Side-chain changes in a minibinder against a DUF1579 domain-containing protein

The site on this DUF1579 domain-containing protein from Rhodanobacteraceae poses a mixed chemical problem. Its strands and loops present hydrophobic side chains among charged residues and exposed backbone groups, so a binder must cover nonpolar surface without leaving polar atoms unpartnered. The starting design is a helical minibinder of 69 residues. The structures and binding effects described here are computed, and none has been measured.

Target sequence: MKKHSKLFLATATLAALMGIGSSATATGINGAPASWLPAPLRLVGVWDVNVTLRDCVSGNAVATFPAMNQYAADGSQTEVGINMSPAARYPSFGTWHFIGLGKFASEFKFFRFNPDGSYAGTQEVQRTITLSHDANQFTTTASVAIYDPAHHLVKSGCATEAAVRR

Starting binder sequence: SDEAVALLSPDQREAAKHIAKVQFGVDDDDEAERLLKANVKTILEAYEFIYANNPEERKFIEEVRRAAE

Co-folded model of the target and the binder:
């Protein structure tokens, strides 16, 4: 009596795992919901982002601009934004990881250029990401550090972001 | 103000106009120039946040913002 229950569960589990396994390697493929992924992977995919640069003391908005983020399952990320013209910054690369309770940590870095085209150093951005329950929106608090070509910290900044999954 | 914008280098003016285009959702270069001149304090505050990353540049941009009054 107890031996046939092992075979019954194995068949049902295999079908479910095959469907889940297909969606775990990529998000947004043919409308598969990101919320079906394990919680540490729900950030995976492509996002349209609205960034608000903020005064770190008052919290007042200084400027807004669109950006795009991509998060890969291996913990890598890319970001581009139009805070600067394409000649004034390179695309960024960075990393991300799950920190629990629908939250993620992320950092990215990009090369900066002065308006005259000369190399201006790097910008590093660190973010705490809060993912919505359905995994289709997130918000952030972000800190910005700007370094000169000799790697001295020359400026700090603050930002918040709101994003929608593409 | 026309006076403050005239203090910017050609490259700095193009960067400030890019900021104006993004903030106001315009693509036309003449409209971006008009919006820069009409909103110079706000746009140069953003410029300083985005571009002015050394003390000499920050001081210069602050002087240009003051000239806008």
């Amino acid at each position: 009596m107890k031996k046939h229950s092992k075979l019954f569960l194995a068949t049902a589990t295999l079908a479910a795992l095959m469907g889940i396994g297909s969606s775990a390697t990529a998000t947004g493929i043919n409308g598969a919901p990101a919320s079906w992924l394990p919680a540490p992977l729900r950030l995976v995919g492509v996002w349209d982002v609205n960034v608000t640069l903020r005064d770190c003391v008052s919290g007042n908005a200084v400027a807004t601009f669109p950006a795009m983020n991509q998060y890969a399952a291996d913990g890598s990320q890319t970001e581009v934004g139009i805070n600067m013209s394409p000649a004034a910054r390179y695309p960024s690369f960075g990393t991300w990881h799950f920190i629990g309770l629908g939250k993620f940590a992320s950092e990215f870095k990009f090369f900066r250029f002065n308006p005259d085209g000369s190399y201006a150093g790097t910008q590093e951005v660190q973010r705490t990401i809060t993912l919505s329950h359905d995994a289709n929106q997130f918000t952030t608090t972000a800190s910005v550090a700007i370094y000169d070509p000799a790697h001295h910290l020359v400026k700090s900044g603050c930002a918040t972001e709101a994003a929608v999954r593409r | 103000s026309d006076e403050a914008v005239a203090l910017l280098s050609p490259d700095q003016r193009e960067a400030a106009k890019h900021i104006a285009k993004v903030q106001f959702g315009v693509d036309d270069d003449d409209e971006a120039e008009r919006l820069l001149k009409a909103n110079v304090k706000t746009i140069l505050e953003a410029y300083e946040f985005i571009y002015a990353n050394n003390p000499e540049e920050r001081k210069f941009i602050e002087e240009v913002r003051r000239a806008a009054e």

Every change is made in the binder and compared with the current lead, which is initially the starting design.

Round 1. Changing glutamate 57 to alanine is predicted to weaken binding greatly. Glu57, in the binder's fourth helix, only grazes target Asn114, yet the variant cannot be placed on the target with confidence. So small a contact does not explain the loss. The starting design remains the lead.

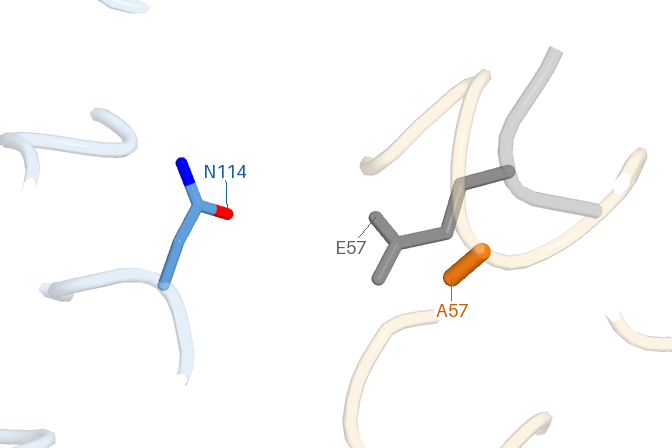
Glutamate 57 to alanine near target Asn114, with the variant laid onto the earlier design's pose; in the close-ups the old side chain is gray, the new one orange and the target's residues blue. The close-ups each come from a single predicted structure, whose polar contacts are dashed; only those that persist from model to model count as bonds in the text.

Round 2. Against the current lead, changing glutamine 23 to tyrosine and glutamate 45 to tryptophan is predicted to give a far poorer binder. Gln23, in the second helix, rests against target Ala63 and hydrogen-bonds to the backbone of Thr64, while Glu45, in the third, meets target Val62. No reliable binding mode emerges. Either ring may be too bulky, but the pair does not show which.

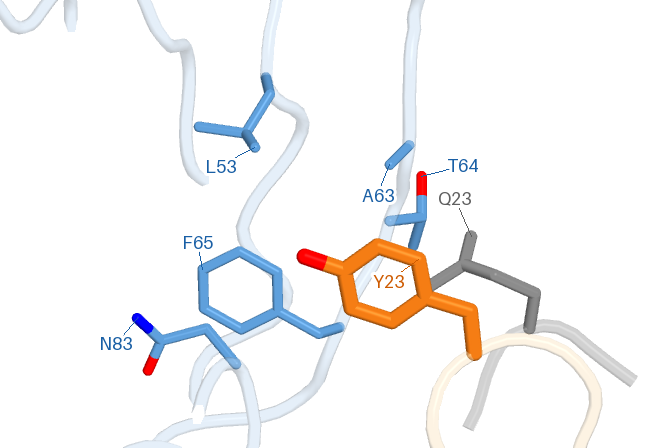
Glutamine 23 to tyrosine, with target Leu53, Ala63, Thr64, Phe65 and Asn83.

Round 3. The isoleucine 50 to phenylalanine variant is expected to bind the target better. Ile50, in the third helix, contacts target Leu53 and Met84, and its backbone hydrogen-bonds to target Arg112. Phe50 keeps these interactions and extends to Ala63, Phe65 and Asn83, suggesting that the ring fills a largely hydrophobic space more completely. Binder Phe49 also gains a backbone hydrogen bond to Arg112, although the second helix loses some contact. This variant becomes the current lead.

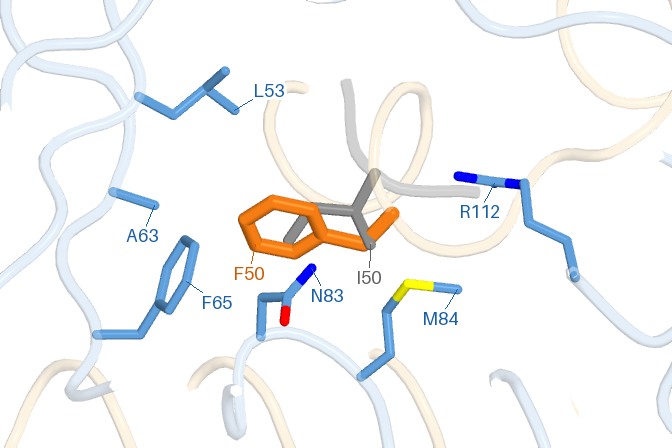
Isoleucine 50 to phenylalanine, with target Leu53, Ala63, Phe65, Asn83, Met84 and Arg112.

Round 4. With glutamate 45 changed to threonine, the binder is predicted to hold the target more loosely. In the current lead, Glu45 touches target Val62 but lies near the like charge of target Asp55. Thr45 removes that pairing and still reaches Val62, so relieving the repulsion is apparently not enough. A short, branched side chain may cover the valine less well. Glu45 stays.

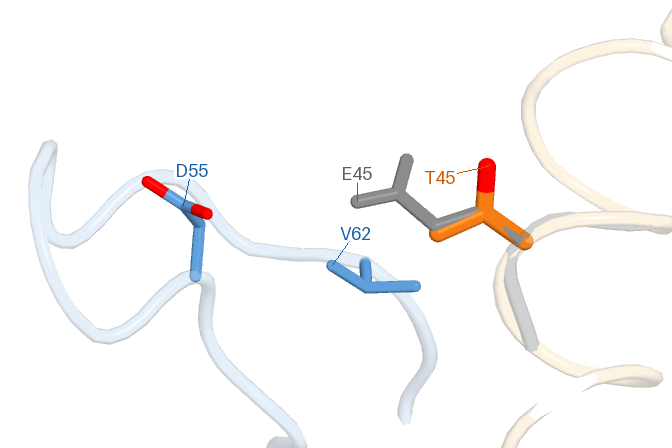
Glutamate 45 to threonine, with target Asp55 and Val62.

Round 5. Following the change of asparagine 53 to phenylalanine, the modelled complex is less stable. Binder Asn53, in the loop after the third helix, hydrogen-bonds to target Arg112 and Asn114 and lies against Ala120. The ring contacts Arg112, Ala120 and Ile146 but forms neither bond. The added nonpolar contact probably fails to repay the lost polar ones, and Asn53 is retained.

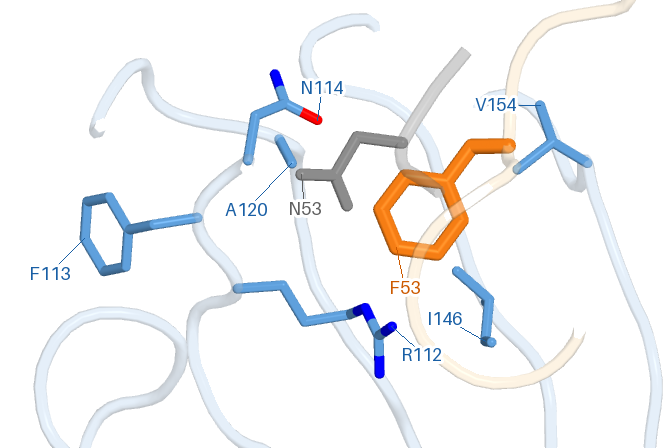
Asparagine 53 to phenylalanine, with target Arg112, Phe113, Asn114, Ala120, Ile146 and Val154.

Round 6. Changing alanine 52 to aspartate sharply weakens predicted binding. Ala52, in the same loop, brushes target Arg112, whereas Asp52 brushes target Lys155 without forming a salt bridge. Binder Phe49 and Asn53 both lose their hydrogen bonds to Arg112. An acid might seem suited to these basic neighbors, but it appears to disturb the loop's arrangement, and it is not kept.

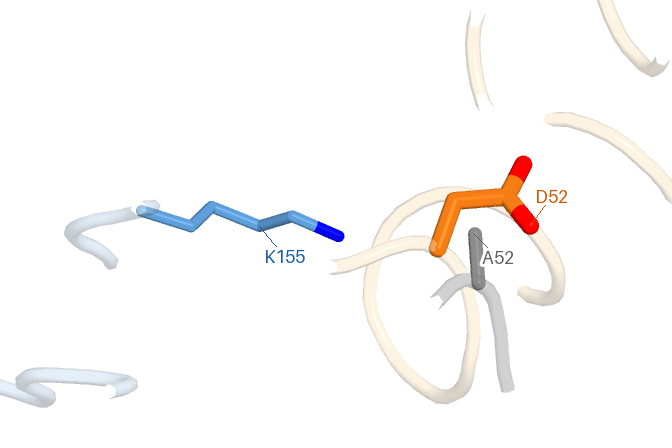
Alanine 52 to aspartate, with target Lys155.

Round 7. Relative to the current lead, changing glutamine 23 to tyrosine on its own is predicted to leave a much poorer binder. As in round 2, the model finds no dependable placement, and this time the tyrosine alone is responsible. A rigid ring probably cannot reproduce the way glutamine lies along target Ala63 while bonding to the Thr64 backbone. The lead is unchanged.

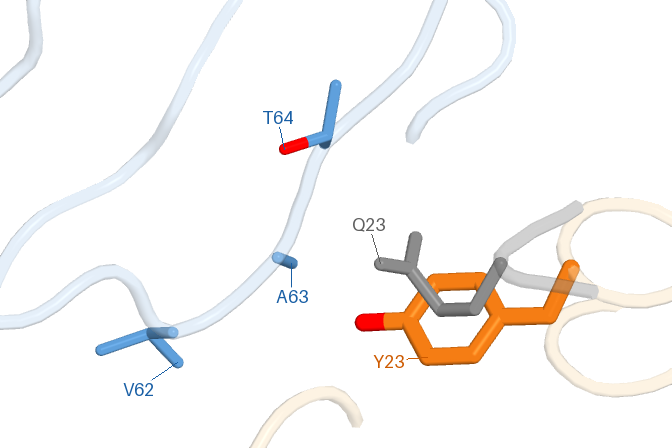
Glutamine 23 to tyrosine, with target Val62, Ala63 and Thr64.

Round 8. The variant combining histidine 18 to tyrosine with valine 22 to threonine is predicted to bind worse. Both positions lie in the second helix. Tyr18 keeps the histidine's contact with target Met84, reaches Ser85 and hydrogen-bonds to the backbone of Ile82 and Met84. Thr22 keeps the valine's contact with target Ile82 but loses Phe65. That hydrophobic loss may outweigh the new bonds, though the effects are not separated. Neither change is kept.

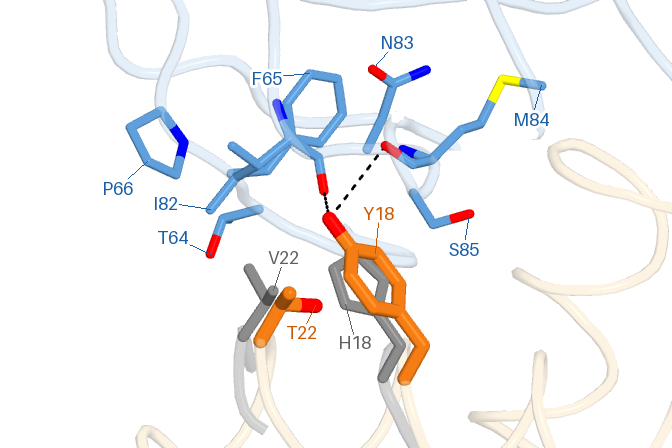
Histidine 18 to tyrosine and valine 22 to threonine, with target Phe65, Ile82, Met84 and Ser85 among the residues drawn.

Round 9. With arginine 58 changed to glutamate, the binder is expected to hold the target about as before. Arg58, in the fourth helix, leans on target Val154, while Glu58 instead forms a salt bridge with target Lys155. The new ion pair may simply offset the lost packing and other small losses, including the bond from binder Phe49 to target Arg112. The lead keeps Arg58.

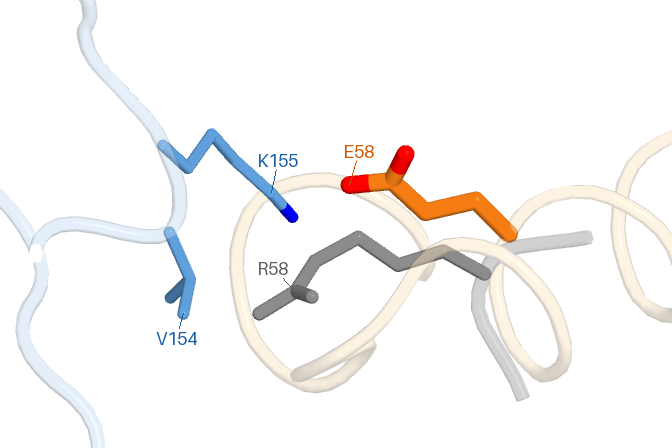
Arginine 58 to glutamate, with target Val154 and Lys155.

Round 10. After changing glutamate 45 to valine and alanine 52 to leucine, the complex is computed to be less stable. Val45 avoids the repulsion from target Asp55 but hardly reaches Val62. Leu52 replaces a slight contact with target Arg112 by packing against Ala120, Asp148 and Val154. The binder shifts, and its Tyr51 and Asn53 lose hydrogen bonds to the target's Ser85 backbone and Asn114, respectively. The larger leucine may force this movement, but either change could contribute. Both are set aside.

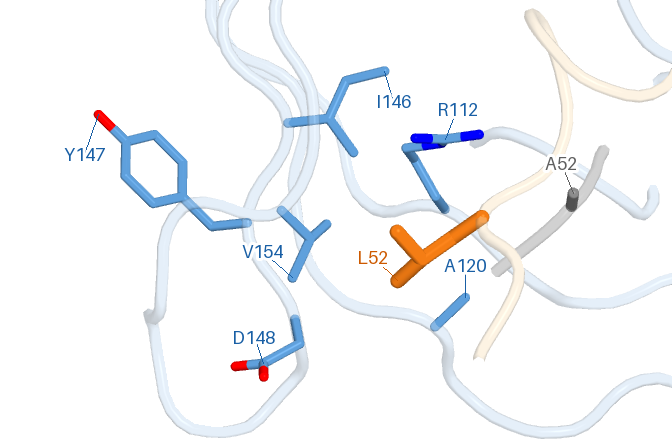
Alanine 52 to leucine, with target Arg112, Ala120, Asp148 and Val154 among the residues drawn.

Round 11. Changing histidine 18 to glutamine and tyrosine 51 to phenylalanine is predicted to weaken binding severely. In the lead, both residues touch target Met84, and Tyr51, in the third helix, also meets Ala88 and hydrogen-bonds to the Ser85 backbone. The variant has no trustworthy bound structure and is dropped. Removing the tyrosine hydroxyl is a plausible cause, although Gln18 may share the blame.

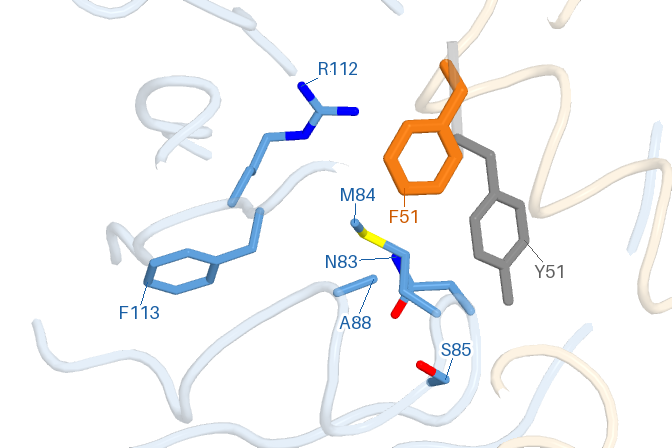
Tyrosine 51 to phenylalanine, with target Met84, Ser85 and Ala88 among the residues drawn.

Round 12. Against the current lead, changing glutamate 45 to leucine and alanine 67 to glutamate is predicted to give a better binder. Leu45 maintains contact with target Val62 and carries no charge to repel Asp55. Its longer nonpolar reach may supply what threonine and valine lack. Position 67, in the fourth helix, makes no lasting target contact with either residue, so leucine is the likelier contributor, though it is not tested alone. Both changes enter the lead.

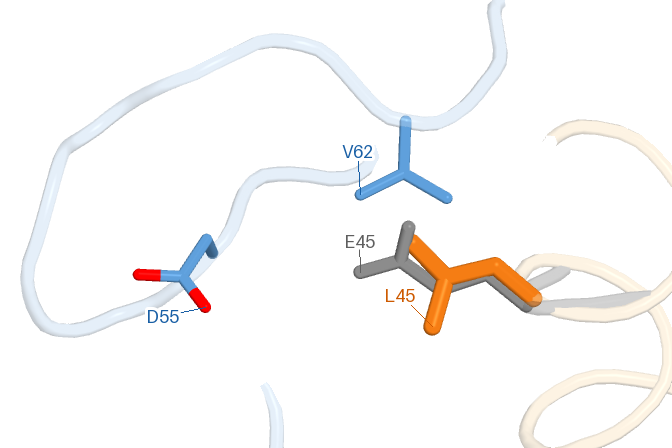
Glutamate 45 to leucine, with target Asp55 and Val62.

Round 13. The variant with alanine 46 changed to serine and arginine 58 to alanine is expected to bind far worse. Ala46, in the third helix, lies at the edge of target Val62 and Ala63, and Ser46 also skims target Leu53. Ala58 retains little of the arginine's contact with target Val154. A hydroxyl in nonpolar surroundings and a shortened side chain could each be costly, but the modest contact differences do not clearly explain so large a decline. The lead stands.

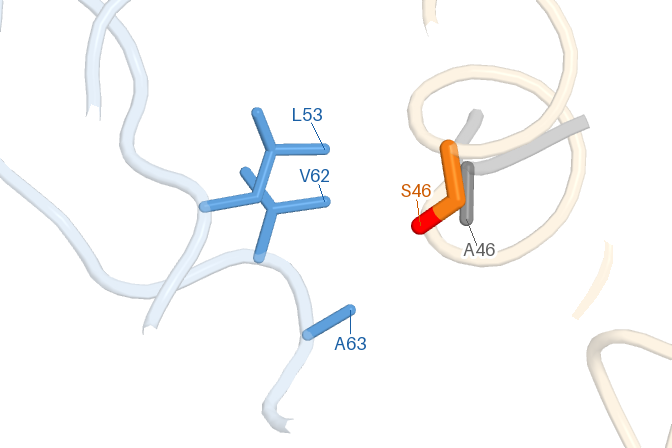
Alanine 46 to serine, with target Leu53, Val62 and Ala63.

Round 14. With arginine 58 changed to leucine and glutamate 69 to aspartate, the binder is predicted to hold the target more tightly. Leu58 preserves contact with target Val154 and adds Lys155, plausibly covering the lysine's hydrocarbon stem without bringing a positive charge near it. Binder Glu48 now also lies against Lys155, and the Ala52 backbone bonds to target Arg112. Terminal residue 69 has no persistent target contact before or after, which points to leucine without isolating it. Both changes are carried forward.

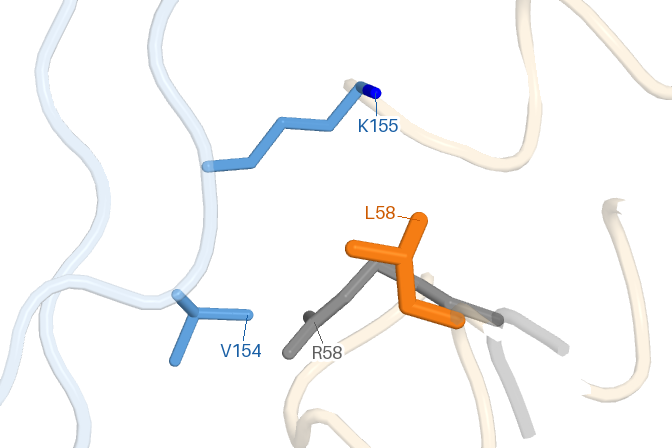
Arginine 58 to leucine, with target Val154 and Lys155.

Round 15. Following the change of phenylalanine 50 to lysine, the modelled complex is far less stable. Phe50 sits among target Leu53, Ala63, Phe65 and Asn83, and with lysine the binding mode becomes uncertain. Placing a positive charge in this mostly nonpolar space, close to target Arg112, is probably costly. Phe50 stays.

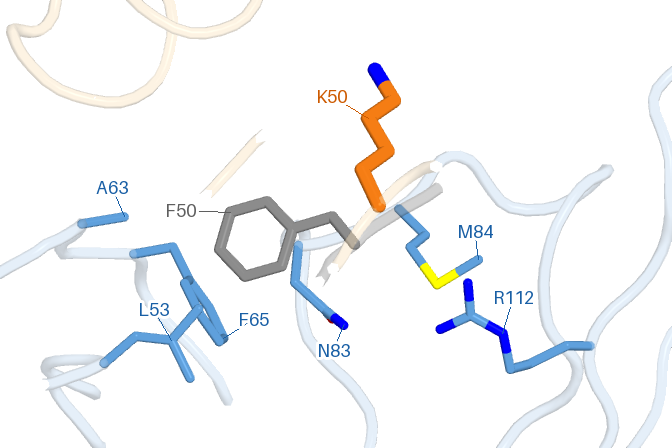
Phenylalanine 50 to lysine, with target Leu53, Ala63, Phe65, Asn83, Met84 and Arg112.

Round 16. Changing phenylalanine 50 to tryptophan and asparagine 53 to leucine greatly weakens predicted binding. No convincing complex is obtained, and the pair is discarded. Tryptophan may overfill the space that phenylalanine occupies. Leucine, meanwhile, cannot make the asparagine side chain's hydrogen bonds, which in the lead help tie the loop to target Arg112, Asn114 and the Phe113 backbone. The result therefore does not by itself set a size limit at position 50.

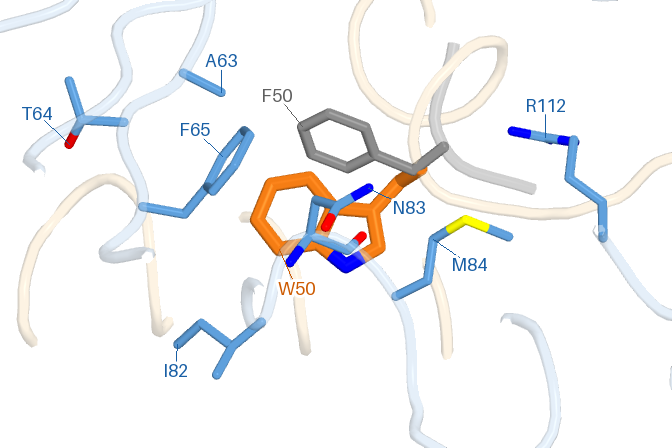
Phenylalanine 50 to tryptophan, with target Ala63, Phe65, Asn83 and Arg112 among the residues drawn.

Round 17. Compared with the current lead, changing phenylalanine 50 to valine and tyrosine 51 to histidine is predicted to leave a far poorer binder. The variant lacks a well-defined position on the target. Valine is smaller even than the original isoleucine and probably falls short of target Phe65, while histidine may not span from target Met84 and Ala88 to the Ser85 backbone as tyrosine does. Their shares are unresolved, and neither is kept.

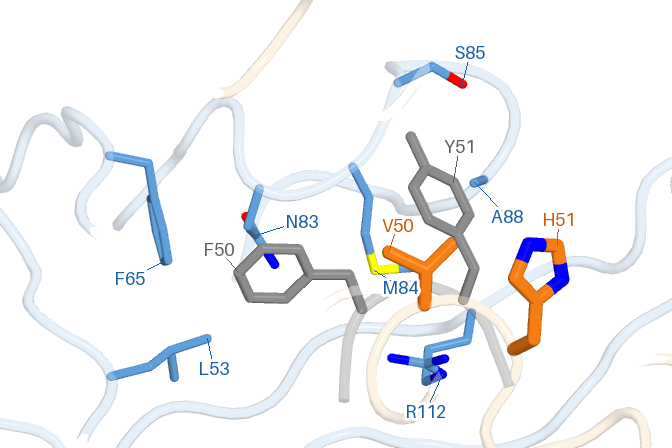
Phenylalanine 50 to valine and tyrosine 51 to histidine, with target Leu53, Phe65, Met84, Ser85 and Ala88 among the residues drawn.

Round 18. The variant combining phenylalanine 49 to tyrosine with leucine 58 to glutamate is predicted to bind worse. Tyr49, in the third helix, keeps the ring's contacts with target Leu53, Lys155 and Gly157 but loses the backbone bond to Arg112. Glu58 gives up target Val154 and forms a salt bridge with Lys155, while binder Glu48 loses its own bridge to that lysine. The new ion pair thus seems only to replace an existing one. Either change may account for the decline, and the lead is retained.

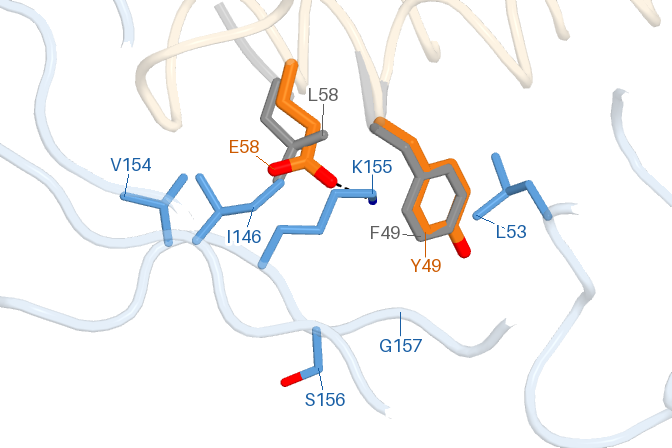
Phenylalanine 49 to tyrosine and leucine 58 to glutamate, with target Leu53, Val154, Lys155 and Gly157 among the residues drawn.

Round 19. With glutamine 23 changed to isoleucine and leucine 58 to lysine, the binder is expected to hold the target much more loosely. Its placement is again uncertain. Isoleucine cannot make glutamine's bond to the target's Thr64 backbone, and lysine puts a positive charge where leucine meets target Val154 and Lys155. Earlier leads tolerate arginine there, so charge alone is an unlikely explanation. Neither change is adopted.

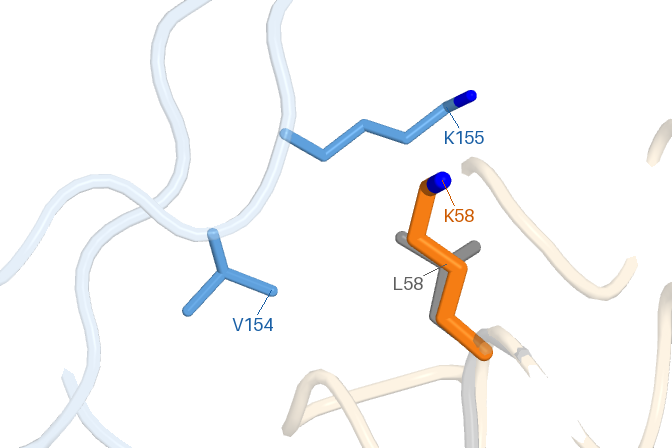
Leucine 58 to lysine, with target Val154 and Lys155.

The best design overall is the lead from round 14, which carries Leu45, Phe50, Leu58, Glu67 and Asp69. It is predicted to bind far better than the starting design, and its interface is modelled with confidence.

Final binder sequence: SDEAVALLSPDQREAAKHIAKVQFGVDDDDEAERLLKANVKTILLAYEFFYANNPEELKFIEEVRREAD

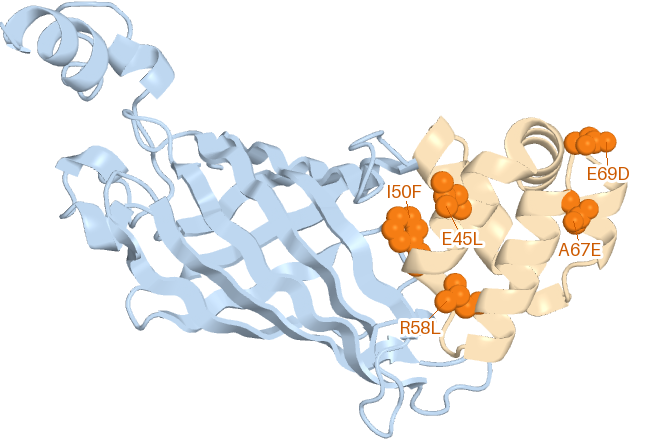
The whole final complex, with the target pale blue, the binder pale orange and the side chains that differ from the start as orange spheres.

For this target, the predictions favor an aromatic center in the binder's third helix. Phe50, the only improvement isolated as a single change, fits among target Leu53, Ala63, Phe65 and Asn83. Beside it, Phe49 covers target Leu53, Lys155 and Gly157, and Tyr51 contacts Met84 and Ala88 while bonding to the Ser85 backbone. Around this center, the models favor nonpolar side chains of sufficient reach: leucine at 45 against target Val62, leucine at 58 against Val154 and Lys155, and valine at 22 against Phe65 and Ile82. Evidence for these comes from paired changes and is less direct.

The favored polar residues have definite partners. Binder Gln23 bonds to the target's Thr64 backbone, Asn53 to target Arg112, Asn114 and the Phe113 backbone, and binder Glu48 and Glu62 pair with target Lys155. The backbone at binder positions 49, 50 and 52 bonds to target Arg112, and a small alanine at 52 appears to preserve that arrangement. The predictions argue against lysine at 50, aspartate at 52, threonine at 45, alanine at 57 for reasons that remain unclear, and aromatic rings that displace the hydrogen-bonding amides at 23 and 53.